A proline sits in a loop of this target, between a lysine and a phenylalanine. Its ring offers a small, rigid, nonpolar surface, and the backbone around it offers partners for hydrogen bonds. The target is a bacterial response regulatory domain-containing protein, and the binder is a 64-residue helical minibinder.

Target sequence: MSDNLQVLLLDDEPIVGRRLKPALAKIGCEVEVFEDPEAALARMAQKEFDVVVTDIRMDQIDGMQVLEFVRDRWPRSKVIMITGYAMMSLAREAMEKGAFDFIAKPFKPDDLRRVIAKAAKALGSSLDFEAVEMEKANG

Starting binder: MSEDLKQQVKNLRSMDDDEDKAFWTIILIGENEKLLGETKDEKEIEDYKEVIKILKEILEELNQ

Structure prediction before any mutation:
């Protein structure tokens, strides 16, 4: 079993994936980045990811549809929803449909790391984000 | 401006790292410009134009 948390990142803005992939890699995630939700769904049909991070608002296929697919196909995967706005109705709907967590843009790297750490703990991962947080806080 | 857009600007201005702030400012300009192009509601048009102006001012400040 891989020691690295397997993460799919779906956002239709290319610079989001380019920014976030290396940030997540630094904390031990193996990240596959997608800008096209159809391509992401095709990939997830072939491979289980530990964590799926998806923008909630996308054109043809939105993040709620991605959530529903993952919950049906891979019930152990933790889905984290991201949006440019924090909308309580969308956040509530996503959580009721089984999203693990919800993050509003803009967010700090620590905010994303904390949500990923929560997902890893829920999955029983050996990844130790607490040691990383303590080292950064002490530095 | 709507409360959601005001909160977006507040959250952005509260960021400590100028590189992160510049990154998110660029993303948010693009997202609000897309929303501006999709709406016909005059109030929403006014709000998106206002927030885009503020975001561009923030980006200009970061580039100085």
């Amino acid at each position: 079993m891989s020691d690295n948390l397997q993460v799919l990142l779906l956002d239709d803005e290319p610079i989001v994936g380019r920014r976030l992939k290396p940030a997540l890699a630094k904390i031990g995630c193996e990240v596959e980045v997608f800008e096209d939700p159809e391509a992401a769904l095709a990939r997830m049909a072939q491979k289980e990811f530990d964590v799926v991070v998806t923008d909630i608002r996308m054109d043809q296929i939105d993040g709620m549809q991605v959530l529903e697919f993952v919950r049906d196909r891979w019930p152990r995967s933790k889905v984290i929803m991201i949006t440019g706005y924090a909308m309580m109705s969308l956040a509530r709907e996503a959580m009721e449909k089984g999203a693990f967590d919800f993050i509003a843009k803009p967010f700090k790297p620590d905010d994303l790391r904390r949500v990923i750490a929560k997902a890893a703990k829920a999955l029983g991962s050996s990844l130790d984000f607490e040691a990383v947080e303590m080292e950064k806080a002490n530095g | 401006m709507s409360e959601d857009l005001k909160q977006q600007v507040k959250n952005l201005r509260s960021m400590d790292d100028d590189e992160d702030k510049a990154f998110w400012t660029i993303i948010l300009i693009g997202e609000n410009e897309k929303l501006l192009g999709e709406t016909k509601d005059e109030k929403e048009i006014e709000d998106y134009k206002e927030v885009i102006k503020i975001l561009k001012e923030i980006l200009e400040e970061l580039n100085q």

Every structure and outcome here comes from computation, not measurement.

That proline is the target's Pro106, and the binder starts with Asn11, Leu12, Met15, Trp24 and Leu28 gathered around it. To one side lie the target's Ile15, Val16 and Arg19, met by the binder's second helix. The site also takes in the target's Tyr85 and several aspartates. At each step, a script swaps one or more binder residues in the template, the best design so far. A variant replaces the template only if it is predicted to bind better.

The first step evaluates E31D, and the result is a predicted tighter binder than the starting design. Like the glutamate before it, the binder's Asp31 forms a salt bridge with the target's Lys105 while sitting near the negative charge of the target's Asp55. Nearby, the binder's Lys34 gains a salt bridge to the target's Asp12. The shorter acid may fit this cluster of charges more comfortably. Asp31 joins the template.

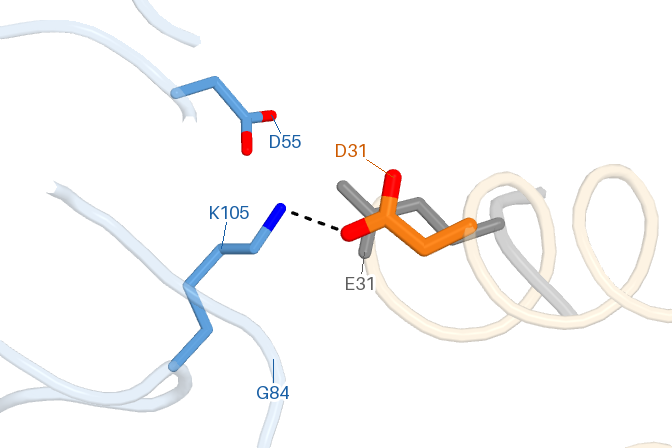
E31D beside the target's Asp55, Gly84 and Lys105, with the old side chain in gray, the new one in orange and target residues in blue. The close-ups each come from a single predicted structure, whose polar contacts are dashed; the text follows the consensus of the predictions, so the two can differ.

The thing to know about N11K/L28I/N32Y is that it greatly strengthens the predicted interaction. Lys11 stays against the target's Pro106 and trades the asparagine's hydrogen bond to Tyr85 for one to the proline's backbone. Ile28 lies against the target's Lys105 and Pro106, as leucine did, and Tyr32 reaches the target's Ala86 where asparagine had no regular partner. The binder's Leu5, Gln8 and Glu38 also gain contacts, with the target's Ala86, Lys105 backbone and Arg57 respectively. No single swap can claim the credit, and all three carry forward.

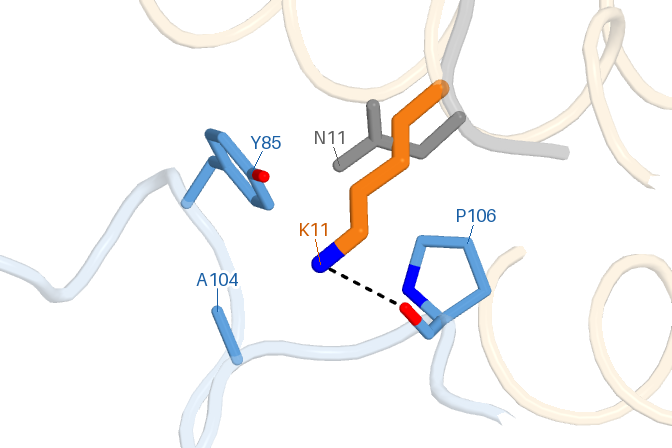
N11K with the target's Tyr85, Ala104 and Pro106.

The S14D/E42K/E46K variant, set against the template, is predicted to be a roughly equivalent binder. None of these positions keeps up a contact with the target, before or after. That probably explains why even two charge reversals pass unnoticed, and the template stays as it is.

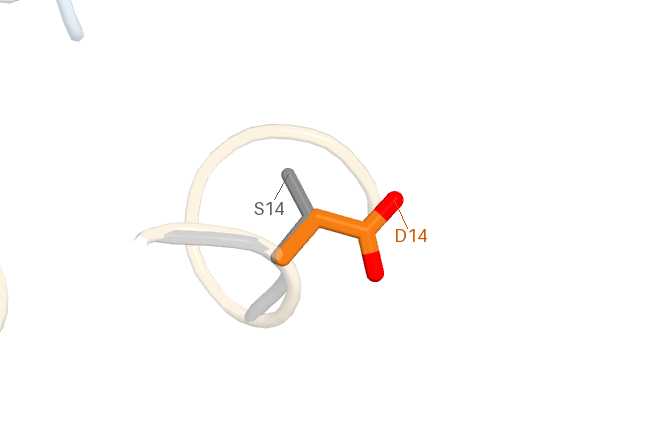
S14D, with no target residue close enough to draw.

In the D16E/G37S variant, predicted recognition of the target is intact. A loop acid grows longer and a glycine in the second helix gains a small polar side chain, but neither position engages the target in either form. With nothing gained, the swaps are left behind.

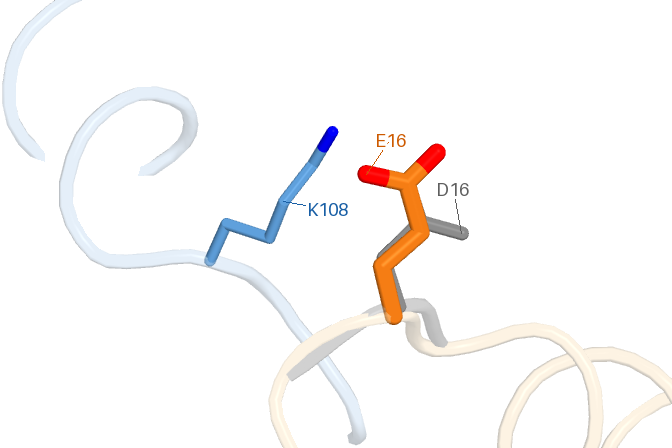
D16E with the target's Lys108.

Next comes I28H, and the resulting binder is predicted to be far looser than the template. Isoleucine touches both Lys105 and Pro106 on the target, while histidine keeps only the lysine. The binder's Lys11 loses its hydrogen bond to Pro106 and its Leu5 leaves Ala86, although its Gln8 finds the backbone of Tyr85. A flat, polar ring seems a poor substitute for a branched hydrocarbon beside the proline.

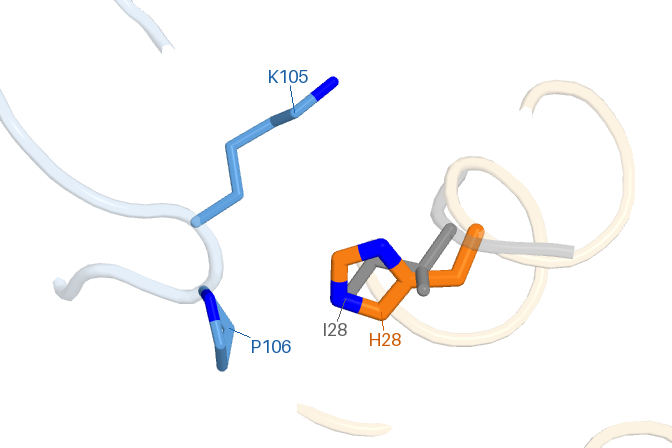
I28H with the target's Lys105 and Pro106.

What L5S/L12F/L35E does to the modelled interaction is weaken it sharply. Ser5 gives up leucine's contact with the target's Ala86, Phe12 only grazes the Pro106 that leucine rested against, and the binder's Lys11 again loses its hydrogen bond. Glu35 makes firmer contact with the target's Arg57 and Met87 than leucine did, including a salt bridge to the arginine. Whatever that bridge is worth, it does not rescue the combination.

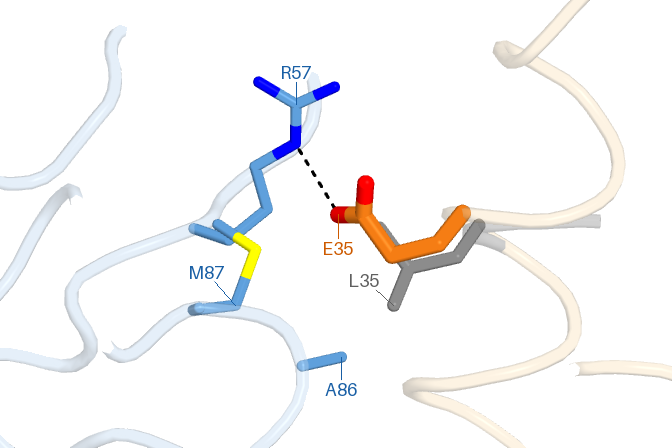
L35E with the target's Arg57, Ala86 and Met87.

Set against the template, L12F/I28Y/E38F is a much weaker binder in the prediction. The variant cannot be placed on the target with any certainty, so there are no new contacts to read. It puts large rings in place of two aliphatic side chains touching the target's Pro106, and removes the acid that pairs with the target's Arg57. Crowding at the proline is plausible, but the three swaps cannot be separated.

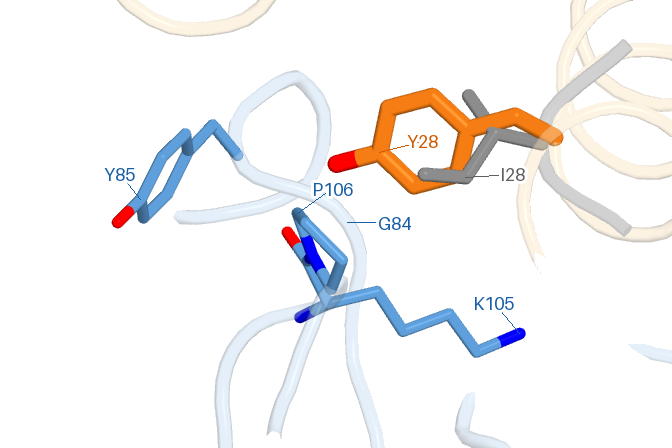
I28Y with the target's Gly84, Tyr85, Lys105 and Pro106.

With V51M, computed recognition of the target is essentially unchanged. The position belongs to the binder's third helix, and neither valine nor the longer methionine has a lasting contact with the target. The template keeps its valine.

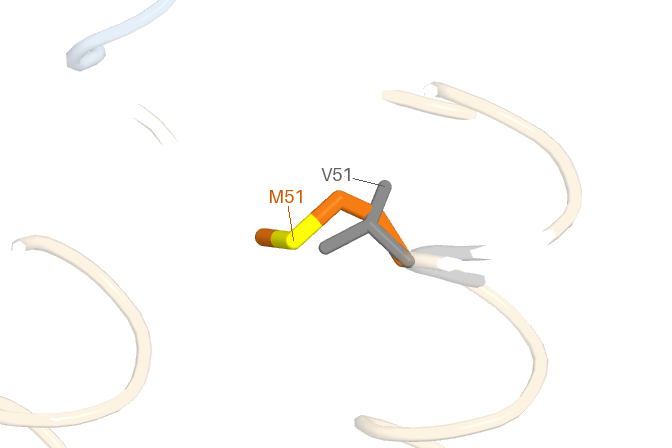
V51M, with no target residue near enough to be shown.

Now L12F is evaluated alone, and it gives a far looser predicted binder. Phenylalanine still lies against the target's Pro106, and the binder even adds contacts, from Lys34 to the target's Asp59 and from Tyr48 to its Ala86. The contacts do not explain the loss, though the ring may be too bulky for leucine's place. This swap is costly enough by itself that the earlier combinations containing it say little about their other swaps.

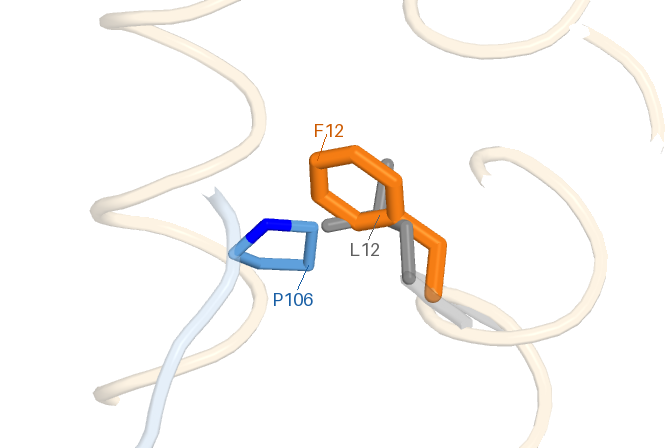
L12F with the target's Pro106.

The thing to know about M15F/D18L is that it strengthens the predicted interaction. In the template, Met15 touches only the target's Pro106, whereas Phe15 spreads across Pro106, Phe107 and Lys108. Position 18 stays clear of the target as either aspartate or leucine. The broad ring is the likelier source of the gain, though an indirect effect of Leu18 cannot be excluded. Both enter the template.

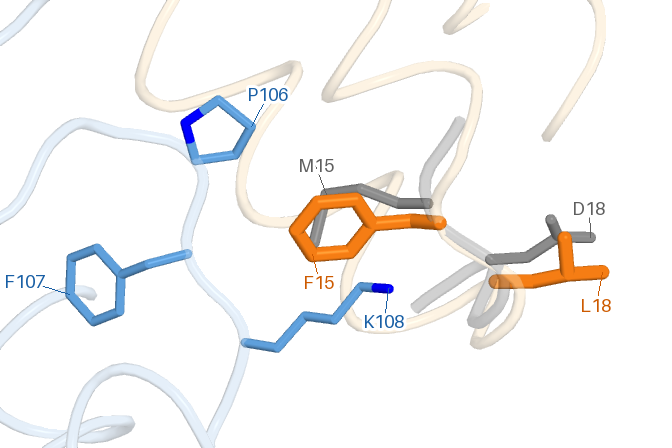
M15F/D18L with the target's Pro106, Phe107 and Lys108.

The K11N/I28L variant, compared with this new template, is predicted to be a weaker binder. Both swaps restore starting residues. Asn11 leaves the target's Pro106, backbone hydrogen bond included, and bonds to Tyr85 instead, while Leu28 only brushes the target's Lys105 and Pro106. This supports keeping Lys11 and Ile28 as a pair, without showing which matters more.

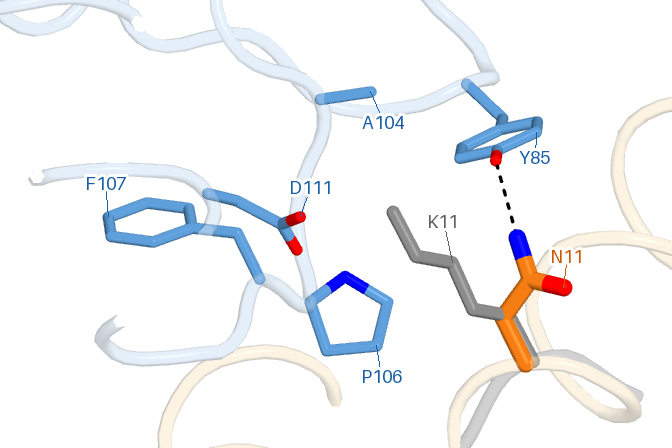
K11N with the target's Tyr85, Ala104, Pro106, Phe107 and Asp111.

In the F15P variant, predicted recognition is far poorer. No dependable arrangement of the complex emerges. Proline lacks the reach that lets phenylalanine cover the target's Pro106, Phe107 and Lys108, and it also restricts the backbone of the binder's loop. Either could account for the loss.

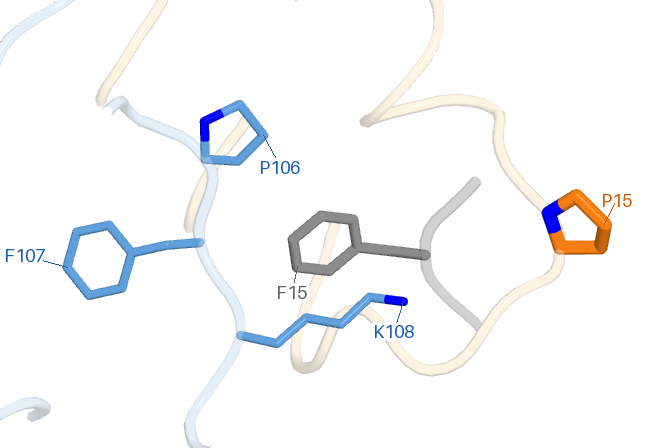
F15P laid onto the template's pose, with the target's Pro106, Phe107 and Lys108.

The next step evaluates Q8R/E38V, and the binder that results is predicted to be much looser. Arg8 keeps glutamine's contact with the target's Tyr85 and its hydrogen bond to the Lys105 backbone, and adds one to the Tyr85 backbone. However, the binder's Gln7 loses touch with that tyrosine. Val38 gives up the salt bridge to the target's Arg57, along with an unfavorable closeness to its Asp59. The lost bridge or the bulk of arginine may be responsible.

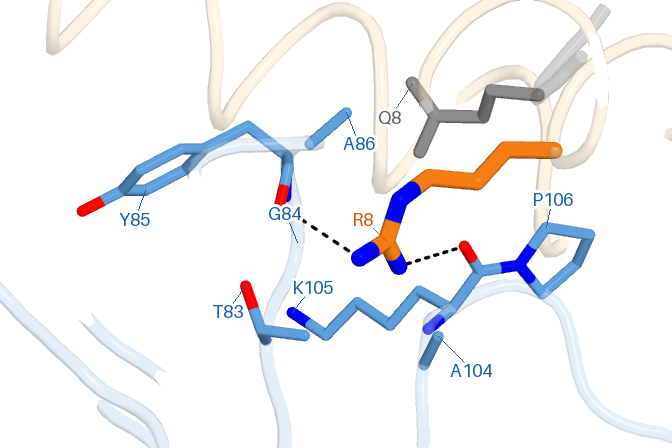
Q8R with target residues including Tyr85, Lys105 and Pro106.

As for F15N/F23L/I28F, it greatly weakens the computed interaction. The modelled complex is too uncertain to interpret. In the template, the binder's Phe15 and Ile28 flank the target's Pro106, and its Phe23 covers the target's Ile15, Val16 and Arg19. Making the first polar, the second bulkier and the third smaller probably disturbs both nonpolar patches at once.

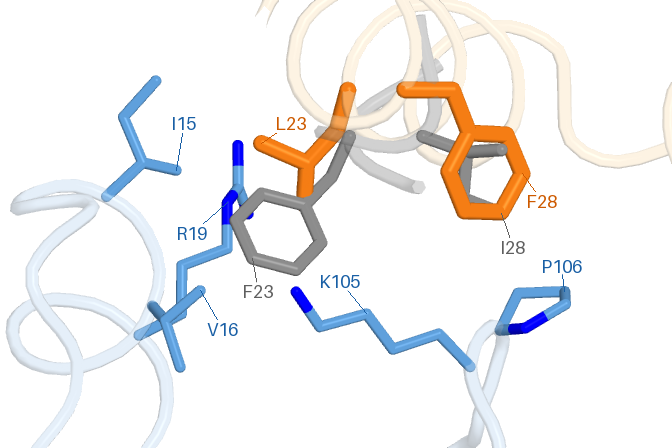
F23L/I28F with the target's Ile15, Val16, Arg19, Lys105 and Pro106.

The W24F/D31G variant, set against the template, is a far weaker predicted binder. Phe24 still lies along the target's Lys105, Pro106 and Phe107, but it has no ring NH to make tryptophan's hydrogen bond to the Phe107 backbone. Gly31 drops the salt bridge with Lys105, and glycine tends to destabilize helices too. New contacts from the binder's Glu19 to the target's Arg19, and from its Ile27 to Lys105, do not make up the difference.

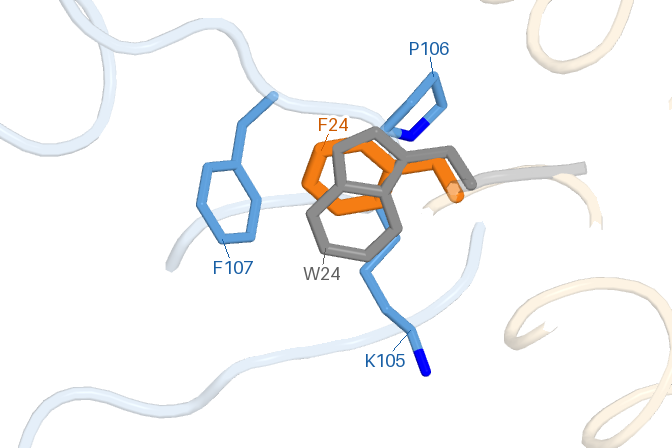
W24F with the target's Lys105, Pro106 and Phe107.

With F15L/L35N, modelled recognition of the target is poorer. Leu15 holds on to the target's Pro106 and Lys108 but misses Phe107. Asn35 leaves the target's Arg57, which leucine leaned against, and only skims Ala86 and Met87. Both swaps give up some nonpolar contact, so either may contribute.

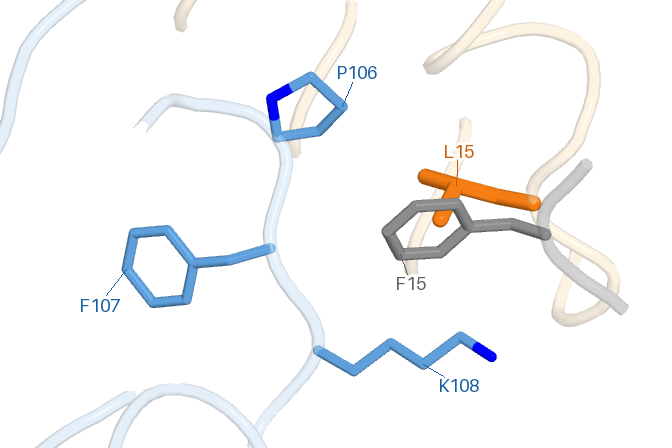
F15L with the target's Pro106, Phe107 and Lys108.

Then W24L/E38D/Y48F is evaluated, and it yields a predicted binder far looser than the template. Leu24 keeps only the target's Pro106, losing Lys105, Phe107 and the backbone hydrogen bond. Asp38 preserves the salt bridge to the target's Arg57, and Phe48 brushes Ala86 just as tyrosine did. Elsewhere the fit shifts, with the binder's Leu5 and Gln7 both losing their partners. The missing tryptophan is the likeliest cause, although it is not tested alone.

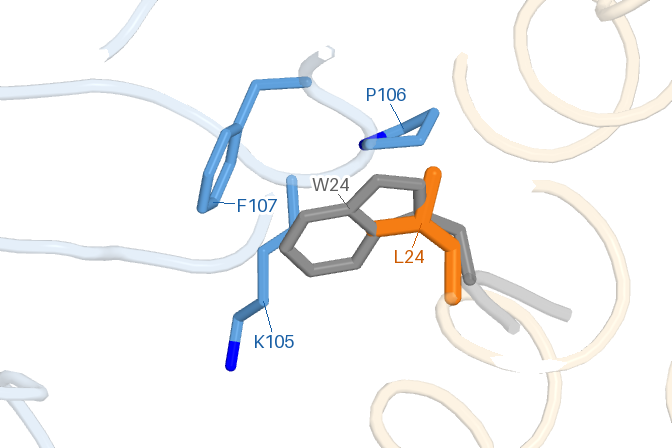
W24L with the target's Lys105, Pro106 and Phe107.

The thing to know about F15L/F23D is that it weakens the predicted interaction. Leu15 again falls short of the target's Phe107. Asp23 still touches the target's Ile15 and forms a salt bridge with Arg19, but loses phenylalanine's contact with Val16. The binder's Ile26 gains the target's Ile15, while its Ile28 slips off Lys105. The new charge pair apparently cannot offset the exchange of two aromatic rings for smaller side chains.

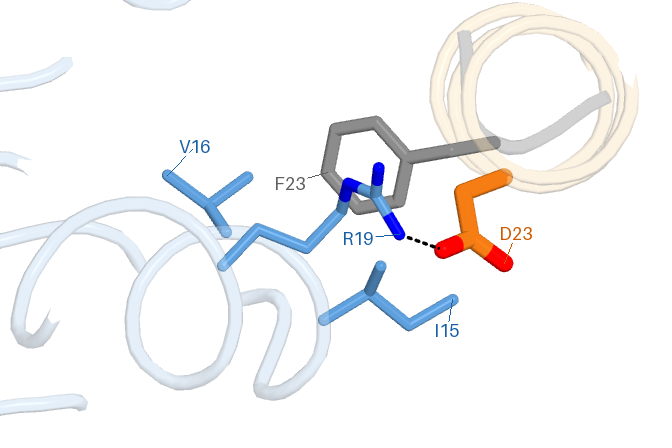
F23D with the target's Ile15, Val16 and Arg19.

The best design overall is therefore the template that came out of the M15F/D18L step. It carries N11K/M15F/D18L/L28I/E31D/N32Y, has a confidently modelled interface, and is predicted to bind far better than the start.

Final binder: MSEDLKQQVKKLRSFDDLEDKAFWTIIIIGDYEKLLGETKDEKEIEDYKEVIKILKEILEELNQ

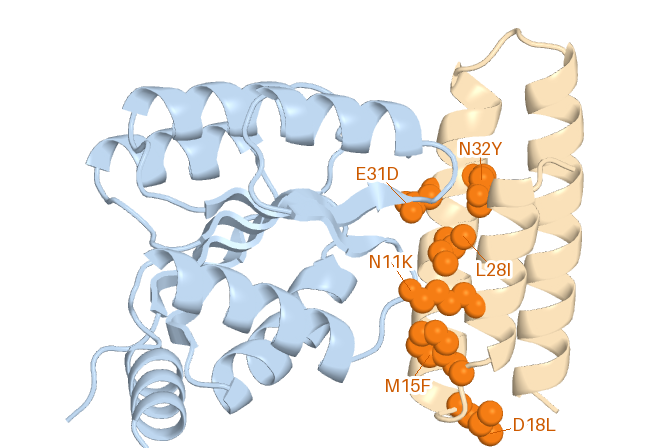
The whole final complex, with the target in pale blue, the binder in pale orange and the side chains that differ from the start as orange spheres.

What the predictions favor above all is a close, mostly nonpolar fit around the target's Pro106. On the binder, that means aliphatic side chains at Leu12 and Ile28, and a broad ring at Phe15 that extends over the target's Phe107 and Lys108. Hydrogen bonds to the target's backbone complete the fit: Gln8 to Lys105, Lys11 to Pro106 and Trp24 to Phe107. Tryptophan supplies both a large surface and a donor, and both variants without it fare much worse, though each has other swaps too.

Around that core, the favored design covers the target's Ile15 and Val16 with the hydrophobic Phe23 and Ile27. It also matches charges, pairing the binder's Asp20, Asp31, Lys34 and Glu38 with the target's Arg19, Lys105, Asp12 and Arg57 respectively. Among those, the evidence is clearest at position 31, where aspartate is preferred to glutamate.

The clearest things to avoid, each shown by a single swap, are phenylalanine at binder position 12, proline at 15 and histidine at 28. Larger rings at 28 and smaller side chains at 15 also appear only in variants predicted to bind less well. An added salt bridge or hydrogen bond is no guarantee of a gain when other contacts are lost, and the swaps tried at positions 14, 16, 37, 42, 46 and 51, all out of contact with the target, leave predicted binding about where it was.